The target was the bacterial Fe-S protein assembly co-chaperone HscB.

Target sequence: MREKLKAADLAEDTAEIERFNDPAWIQKTLGELDDNLESVTAELKKSYVEMAAGAARIEDELKAAFEAGDEMAYQAARIKKNMILERLRELEALQL

Starting minibinder sequence: SRGARRAAERYLERVRAAGASPRRQRIARLIASLYLLEVLLNHPPDDDEDLDDEENDRIFARGAIRIMRRLRAAQ

The two are predicted to dock like this:
Amino acid sequence: MREKLKAADLAEDTAEIERFNDPAWIQKTLGELDDNLESVTAELKKSYVEMAAGAARIEDELKAAFEAGDEMAYQAARIKKNMILERLRELEALQL
Amino acid sequence: SRGARRAAERYLERVRAAGASPRRQRIARLIASLYLLEVLLNHPPDDDEDLDDEENDRIFARGAIRIMRRLRAAQ
């Protein structure tokens, strides 16, 4: 059972990957999004809100590390927070 | 992850090489940015994980396809 499921998953993944990088498929997939920009914009706003809320959980990691006196965990969480905030700014700048 | 970032950059290069319009290139950058943000939010930090380029491209393709399906949903 498990082996049969893995083999089917691998075959499906391989086909998707082979098609994904094909130039005609790239144009097709991006063209479908381009043709539906209102839906893309609406979903981007939802994704941004959800990810910003997820990013707020990084503050809990900072607090936990600070309370534990774990300097390495604190610095790792701070770096992660800065990277997430930079990506959120990039998404805002790229809004169509 | 550096592997995830490089896979996203290779995708953007392929999009440009395919002749995508400037607007479609911007849509591709949105997909790549969403993917990288999801990696940051949902994966433990493992900056030194040594997956080869083909594996990282496969992982990126799966994530990007999922993101594209979500973006196409009118709901």
């Amino acid at each position: 059972m498990r082996e049969k499921l893995k083999a089917a998953d691998l075959a499906e993944d391989t086909a998707e990957i082979e098609r994904f990088n094909d130039p005609a498929w790239i144009q097709k997939t991006l063209g479908e999004l381009d043709d539906n920009l209102e839906s893309v914009t609406a979903e981007l706003k939802k994704s941004y809100v959800e990810m910003a809320a997820g990013a707020a959980r990084i503050e809990d990691e900072l607090k936990a590390a600070f309370e534990a006196g774990d300097e390495m965990a604190y610095q790792a969480a701070r770096i992660k927070k800065n990277m997430i905030l930079e990506r959120l700014r990039e998404l805002e700048a790229l809004q169509l | 992850s550096r592997g995830a970032r490089r896979a996203a950059e290779r995708y953007l290069e392929r999009v440009r090489a395919a002749g995508a319009s400037p607007r479609r290139q911007r849509i591709a950058r949105l997909i790549a940015s969403l993917y990288l943000l999801e990696v940051l939010l949902n994966h433990p930090p493992d900056d030194d994980e040594d997956l080869d380029d083909e594996e990282n491209d496969r992982i990126f393709a799966r994530g990007a396809i999922r993101i594209m399906r979500r973006l196409r949903a009118a709901q």

All structures and outcomes described here were computed rather than measured.

With A73H applied to the binder, predicted binding was maintained. A73, on helix 3, had no steady contact with the target, and histidine only grazed target S39, so the position seemed peripheral. The starting design remained the parent sequence, the best so far and the base for the next mutant.

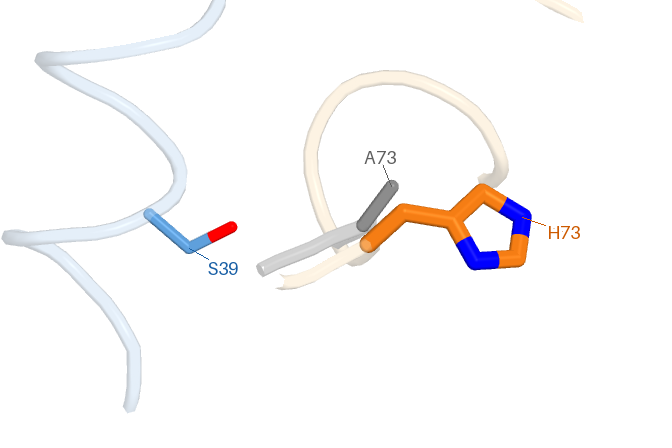
A73H beside target S39, with the old side chain in gray, the new one in orange and target residues in blue. In every panel, a dashed line is a polar contact in that particular model; the text follows the consensus of the predictions, so the two can differ.

For A61V, the predicted change in binding was negligible. Alanine on helix 3 rested against target F20, and valine reached target I17 as well. Binder R26 and L34 lost packing elsewhere, which may have offset the added nonpolar contact. Alanine stayed.

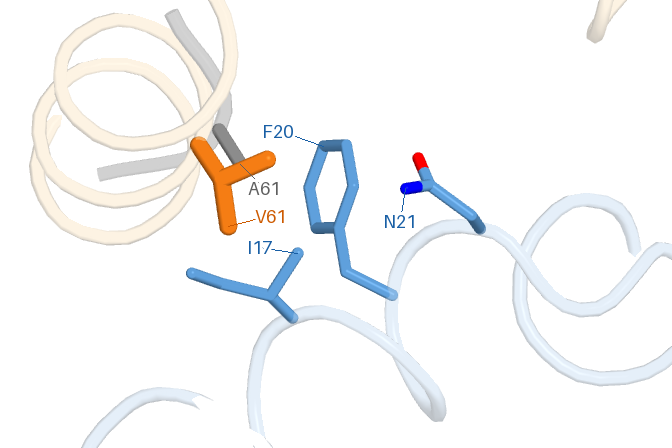
A61V with target I17, F20 and N21.

R62H was predicted to leave binding about the same. Arginine on helix 3 had formed a salt bridge with target D13; histidine hydrogen-bonded to that residue and lay against both it and target I17. The charge pair therefore looked replaceable, but the mutation was not kept.

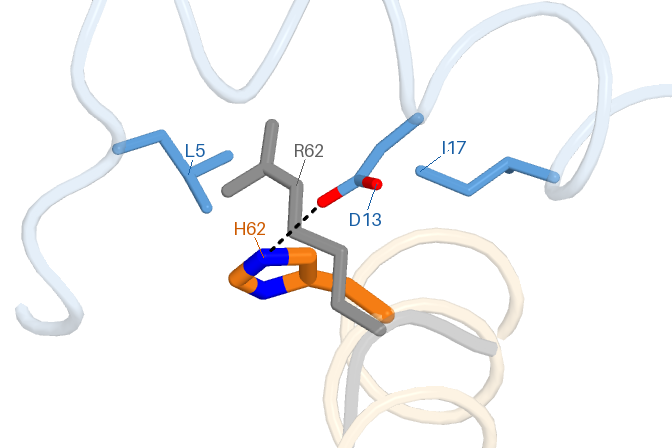
R62H with target L5, D13 and I17.

Judged against the parent sequence, the H43Q mutant's modelled hold was neither firmer nor looser. This loop histidine only brushed target K80, and glutamine found no steady partner, so there was probably little to lose. Histidine was retained.

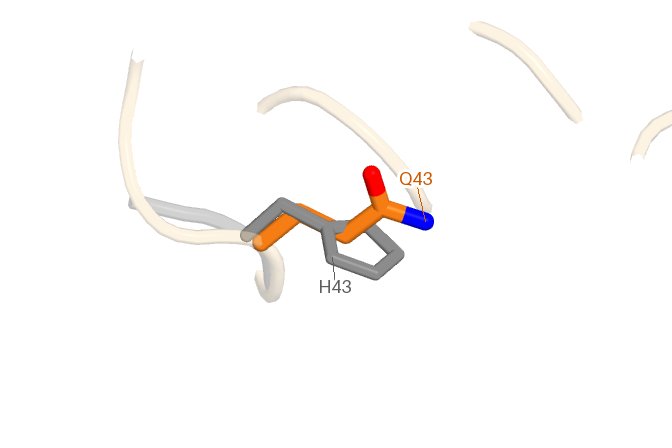
H43Q, with no target residue close enough to draw.

The computed verdict on E38N was neutral. Glutamate on helix 2 leaned on target M51 without forming a salt bridge to the target, and the shorter asparagine scarcely reached that methionine. The contact apparently mattered little, and the parent sequence stood.

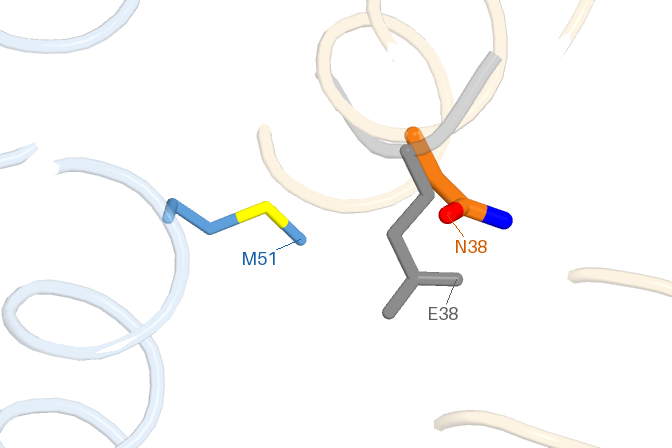
E38N beside target M51.

With I65F and R72K, the binder ranked alongside the parent sequence in predicted binding. On helix 3, phenylalanine kept the contacts with target E16 and F20 and added W25, while lysine replaced arginine's glancing contacts with a salt bridge to target E32 and packing against target L33. Several helix 2 leucines lost contacts, possibly cancelling these gains. Neither mutation was carried forward.

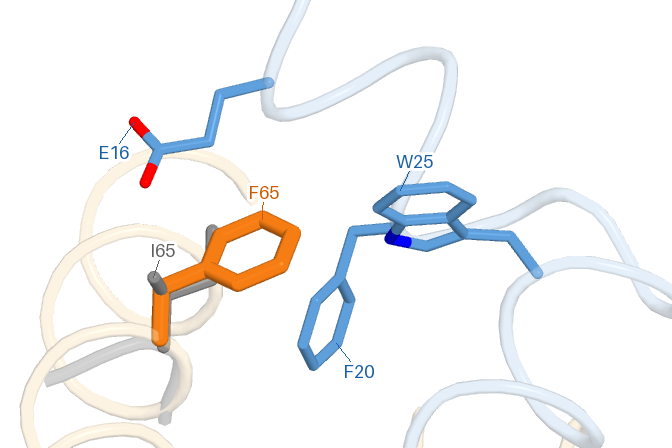
I65F with target E16, F20 and W25.

With L41M and I65L applied, binding was expected to hold steady. Methionine on helix 2 stayed against target M51 but exchanged target I84 for G54. Leucine at binder position 65 still met target E16 and F20 and added I17. These conservative swaps seemed merely to redistribute nonpolar contact, and both were dropped.

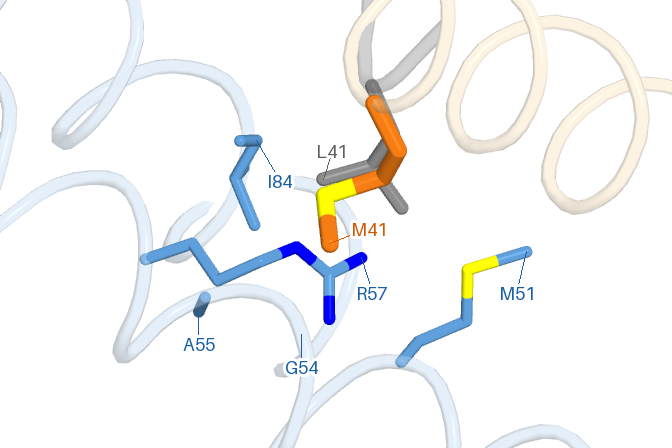
L41M with target M51, G54, A55, R57 and I84.

For R5E, the predicted change in binding was an increase. Arginine on helix 1 had placed a positive charge close to target R87. Glutamate made only light contact with target M83 and R87 in this model, so the gain probably came from replacing repulsion with a complementary charge rather than from tighter packing. This mutant became the parent sequence.

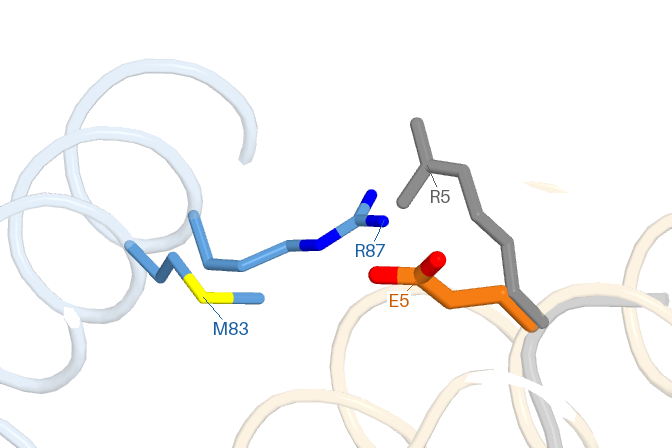
R5E with target M83 and R87.

A64G was predicted to leave binding essentially unchanged. Removing the methyl group on helix 3 cost most of this position's contact with target F20, while binder R70 gained a salt bridge to target E43 and binder A74 a backbone hydrogen bond to target S39. Those gains may have compensated. Alanine was kept.

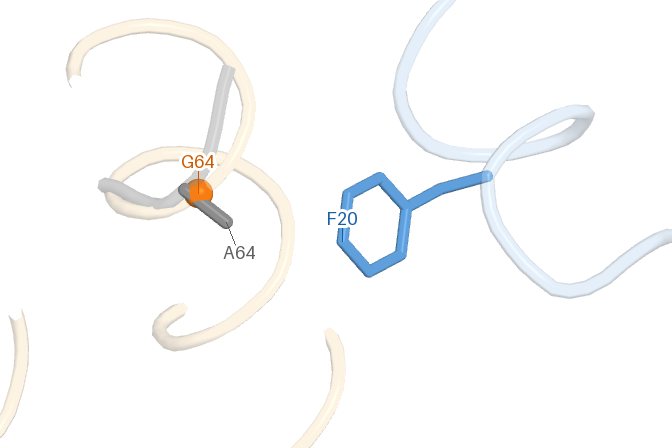
A64G beside target F20.

Judged against the parent sequence, the mutant carrying I31H and L40F had a far looser predicted hold. On helix 2, isoleucine had lightly touched target L30 and L33, whereas histidine grazed target F20. Phenylalanine kept leucine's contacts with target M83 and I84 and added R87. Elsewhere, binder R24 lost its hydrogen bond to target Q27, and binder M68 came away from target F20. A polar ring in nonpolar surroundings or the bulkier phenylalanine could have disturbed the fit, but neither mutation was tested alone. Both were discarded.

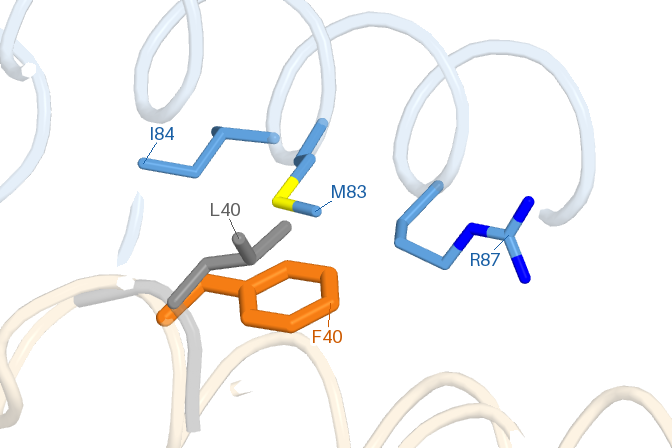
L40F with target M83, I84 and R87.

R26T was judged inconsequential for predicted binding. In the parent sequence, this helix 2 arginine hydrogen-bonded to the backbone of target Q95; threonine instead sat against target L96. The target's terminal loop seemed to accept either kind of contact, and arginine stayed.

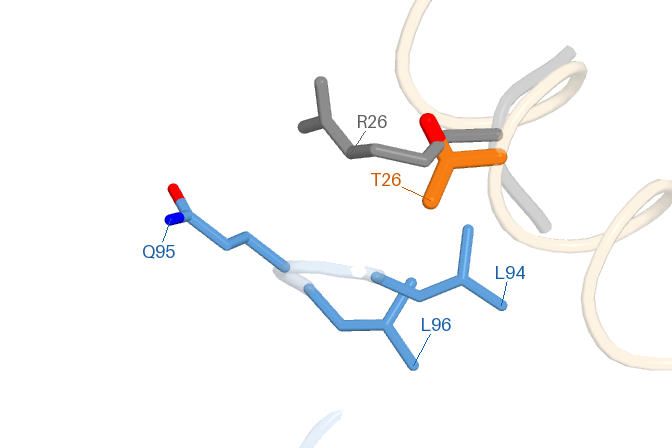
R26T with target L94, Q95 and L96.

With A18S, the binder was predicted to rank level with the parent sequence. Serine at the end of helix 1 preserved both the packing against target P23 and the backbone hydrogen bond to target Q27. Its hydroxyl found no new target partner, and the mutation was not adopted.

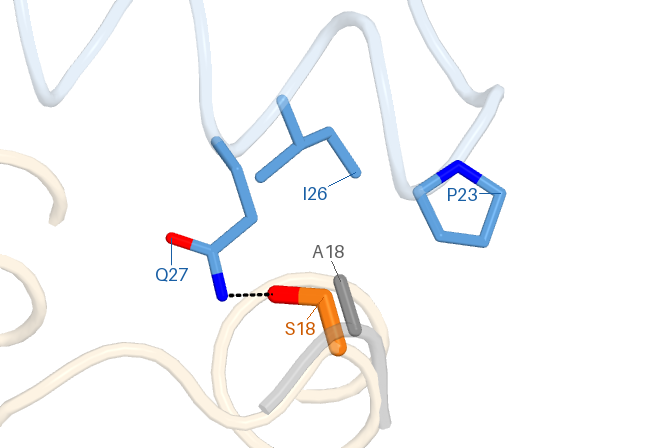
A18S with target P23, I26 and Q27.

With Y11W and R14N applied, predicted binding was enhanced. On helix 1, tryptophan lay against target F20 as tyrosine had, while asparagine kept arginine's hydrogen bond to target N21 but gave up the packing there. Elsewhere, binder L34 and E38 gained contacts with target S47 and M51, respectively, although binder I27 left target L30 and binder R72 lost a salt bridge to target E32. The broader indole ring may have covered the phenylalanine better, but the effects of the mutations could not be separated. Both joined R5E in the parent sequence.

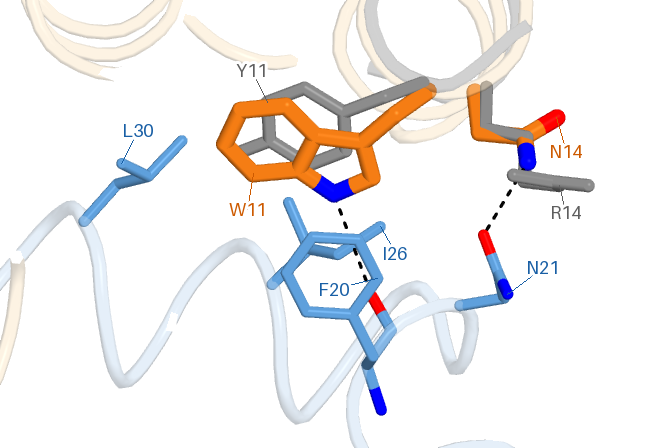
Y11W and R14N with target F20, N21, I26 and L30.

For I27Y, the computed change in binding was a decrease. Isoleucine on helix 2 had fitted against target L33, D34 and L37. Tyrosine left target L37 and extended to V40 and L44, while binder R23 lost its packing against target L37 and binder R24 its packing against target G31 and D34. The long aromatic side chain plausibly wedged the start of the helix away from the target. Isoleucine was retained.

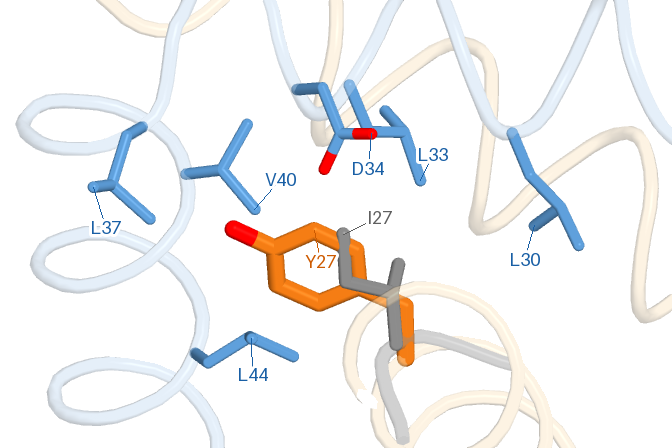
I27Y with target L30, L33, D34, L37, V40 and L44.

Together, L30M and R62A were predicted to leave binding much as it was. Methionine on helix 2 kept target L44 and L94 but lost L96, and binder R26 lost its hydrogen bond to the target Q95 backbone. Binder R62 had no steady target contact in this parent sequence, and alanine only skimmed target I17, again suggesting that the arginine was dispensable. Neither mutation was kept.

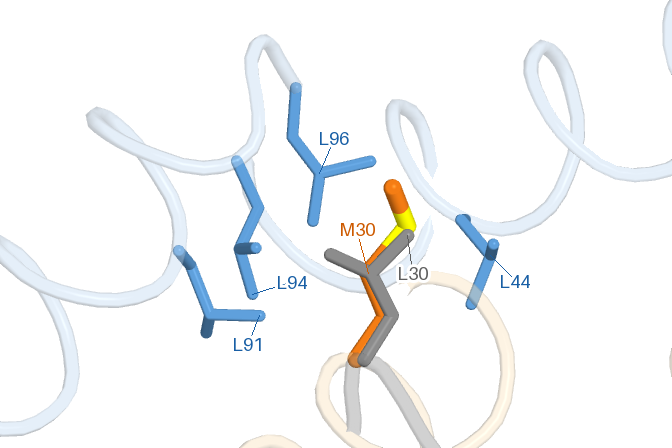
L30M with target L44, L91, L94 and L96.

Compared with the parent sequence, the mutant carrying L36H and A74K had a looser modelled hold. Histidine on helix 2 lay against target R87 as leucine had, but offered a more polar surface. Lysine at the end of helix 3 kept alanine's contact with target E43 while bringing a positive charge near target K46. Binder R26 also lost a hydrogen bond to the target L94 backbone. Repulsion, poorer packing or both may have been responsible, and the pair was rejected.

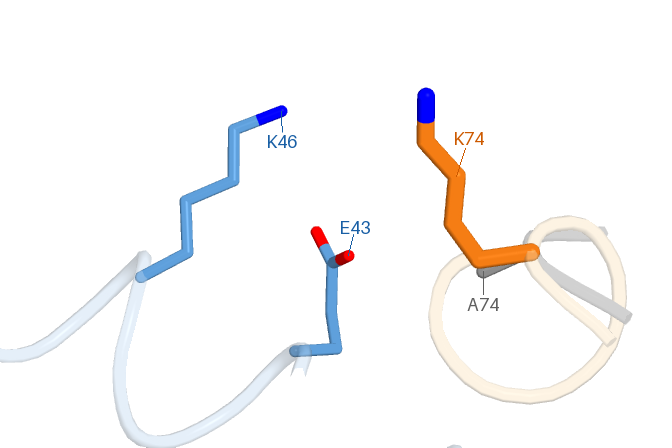
A74K with target E43 and K46.

The best design carried R5E, Y11W and R14N. It was predicted to bind better than the starting design, and its interface was modelled with confidence.

Final sequence: SRGAERAAERWLENVRAAGASPRRQRIARLIASLYLLEVLLNHPPDDDEDLDDEENDRIFARGAIRIMRRLRAAQ

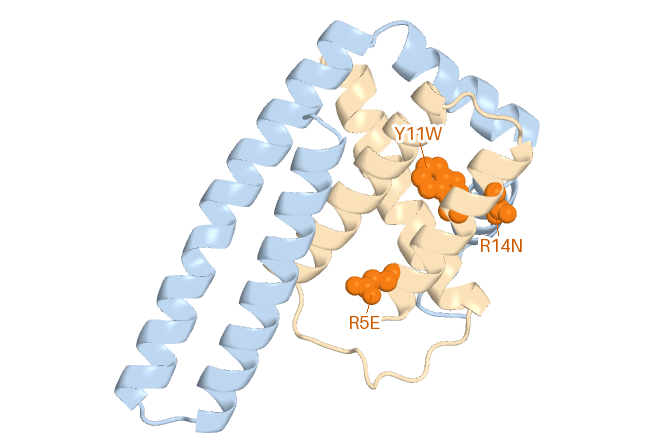
The final complex, with the target in pale blue, the binder in pale orange and the side chains changed by R5E, Y11W and R14N as orange spheres.

Overall, the predictions favored a largely nonpolar interface with complementary charges around it. Binder helix 2 laid I27, L30, L34, L37, L40 and L41 along a target surface that included L33, L37, L44, M51, I84 and L91. Target F20 was surrounded by binder W11, F60, A61, A64, I65 and M68, a mix of aromatic and aliphatic side chains in which extra bulk at 61 or 65 brought no evident gain. The preferred polar arrangement had an acid at binder position 5, salt-bridged to target R87 in the final model, and a hydrogen-bonding side chain at binder position 14 facing target N21. Binder R23 and R24 paired with target D34, though neither was varied.

The predictions argued against a positive charge at binder position 5 and against replacing the compact, branched I27 with a large aromatic residue. More tentatively, because they were tested only in pairs, they disfavored histidine at binder position 31 with phenylalanine at 40, and histidine at 36 with a lysine at 74 near target K46.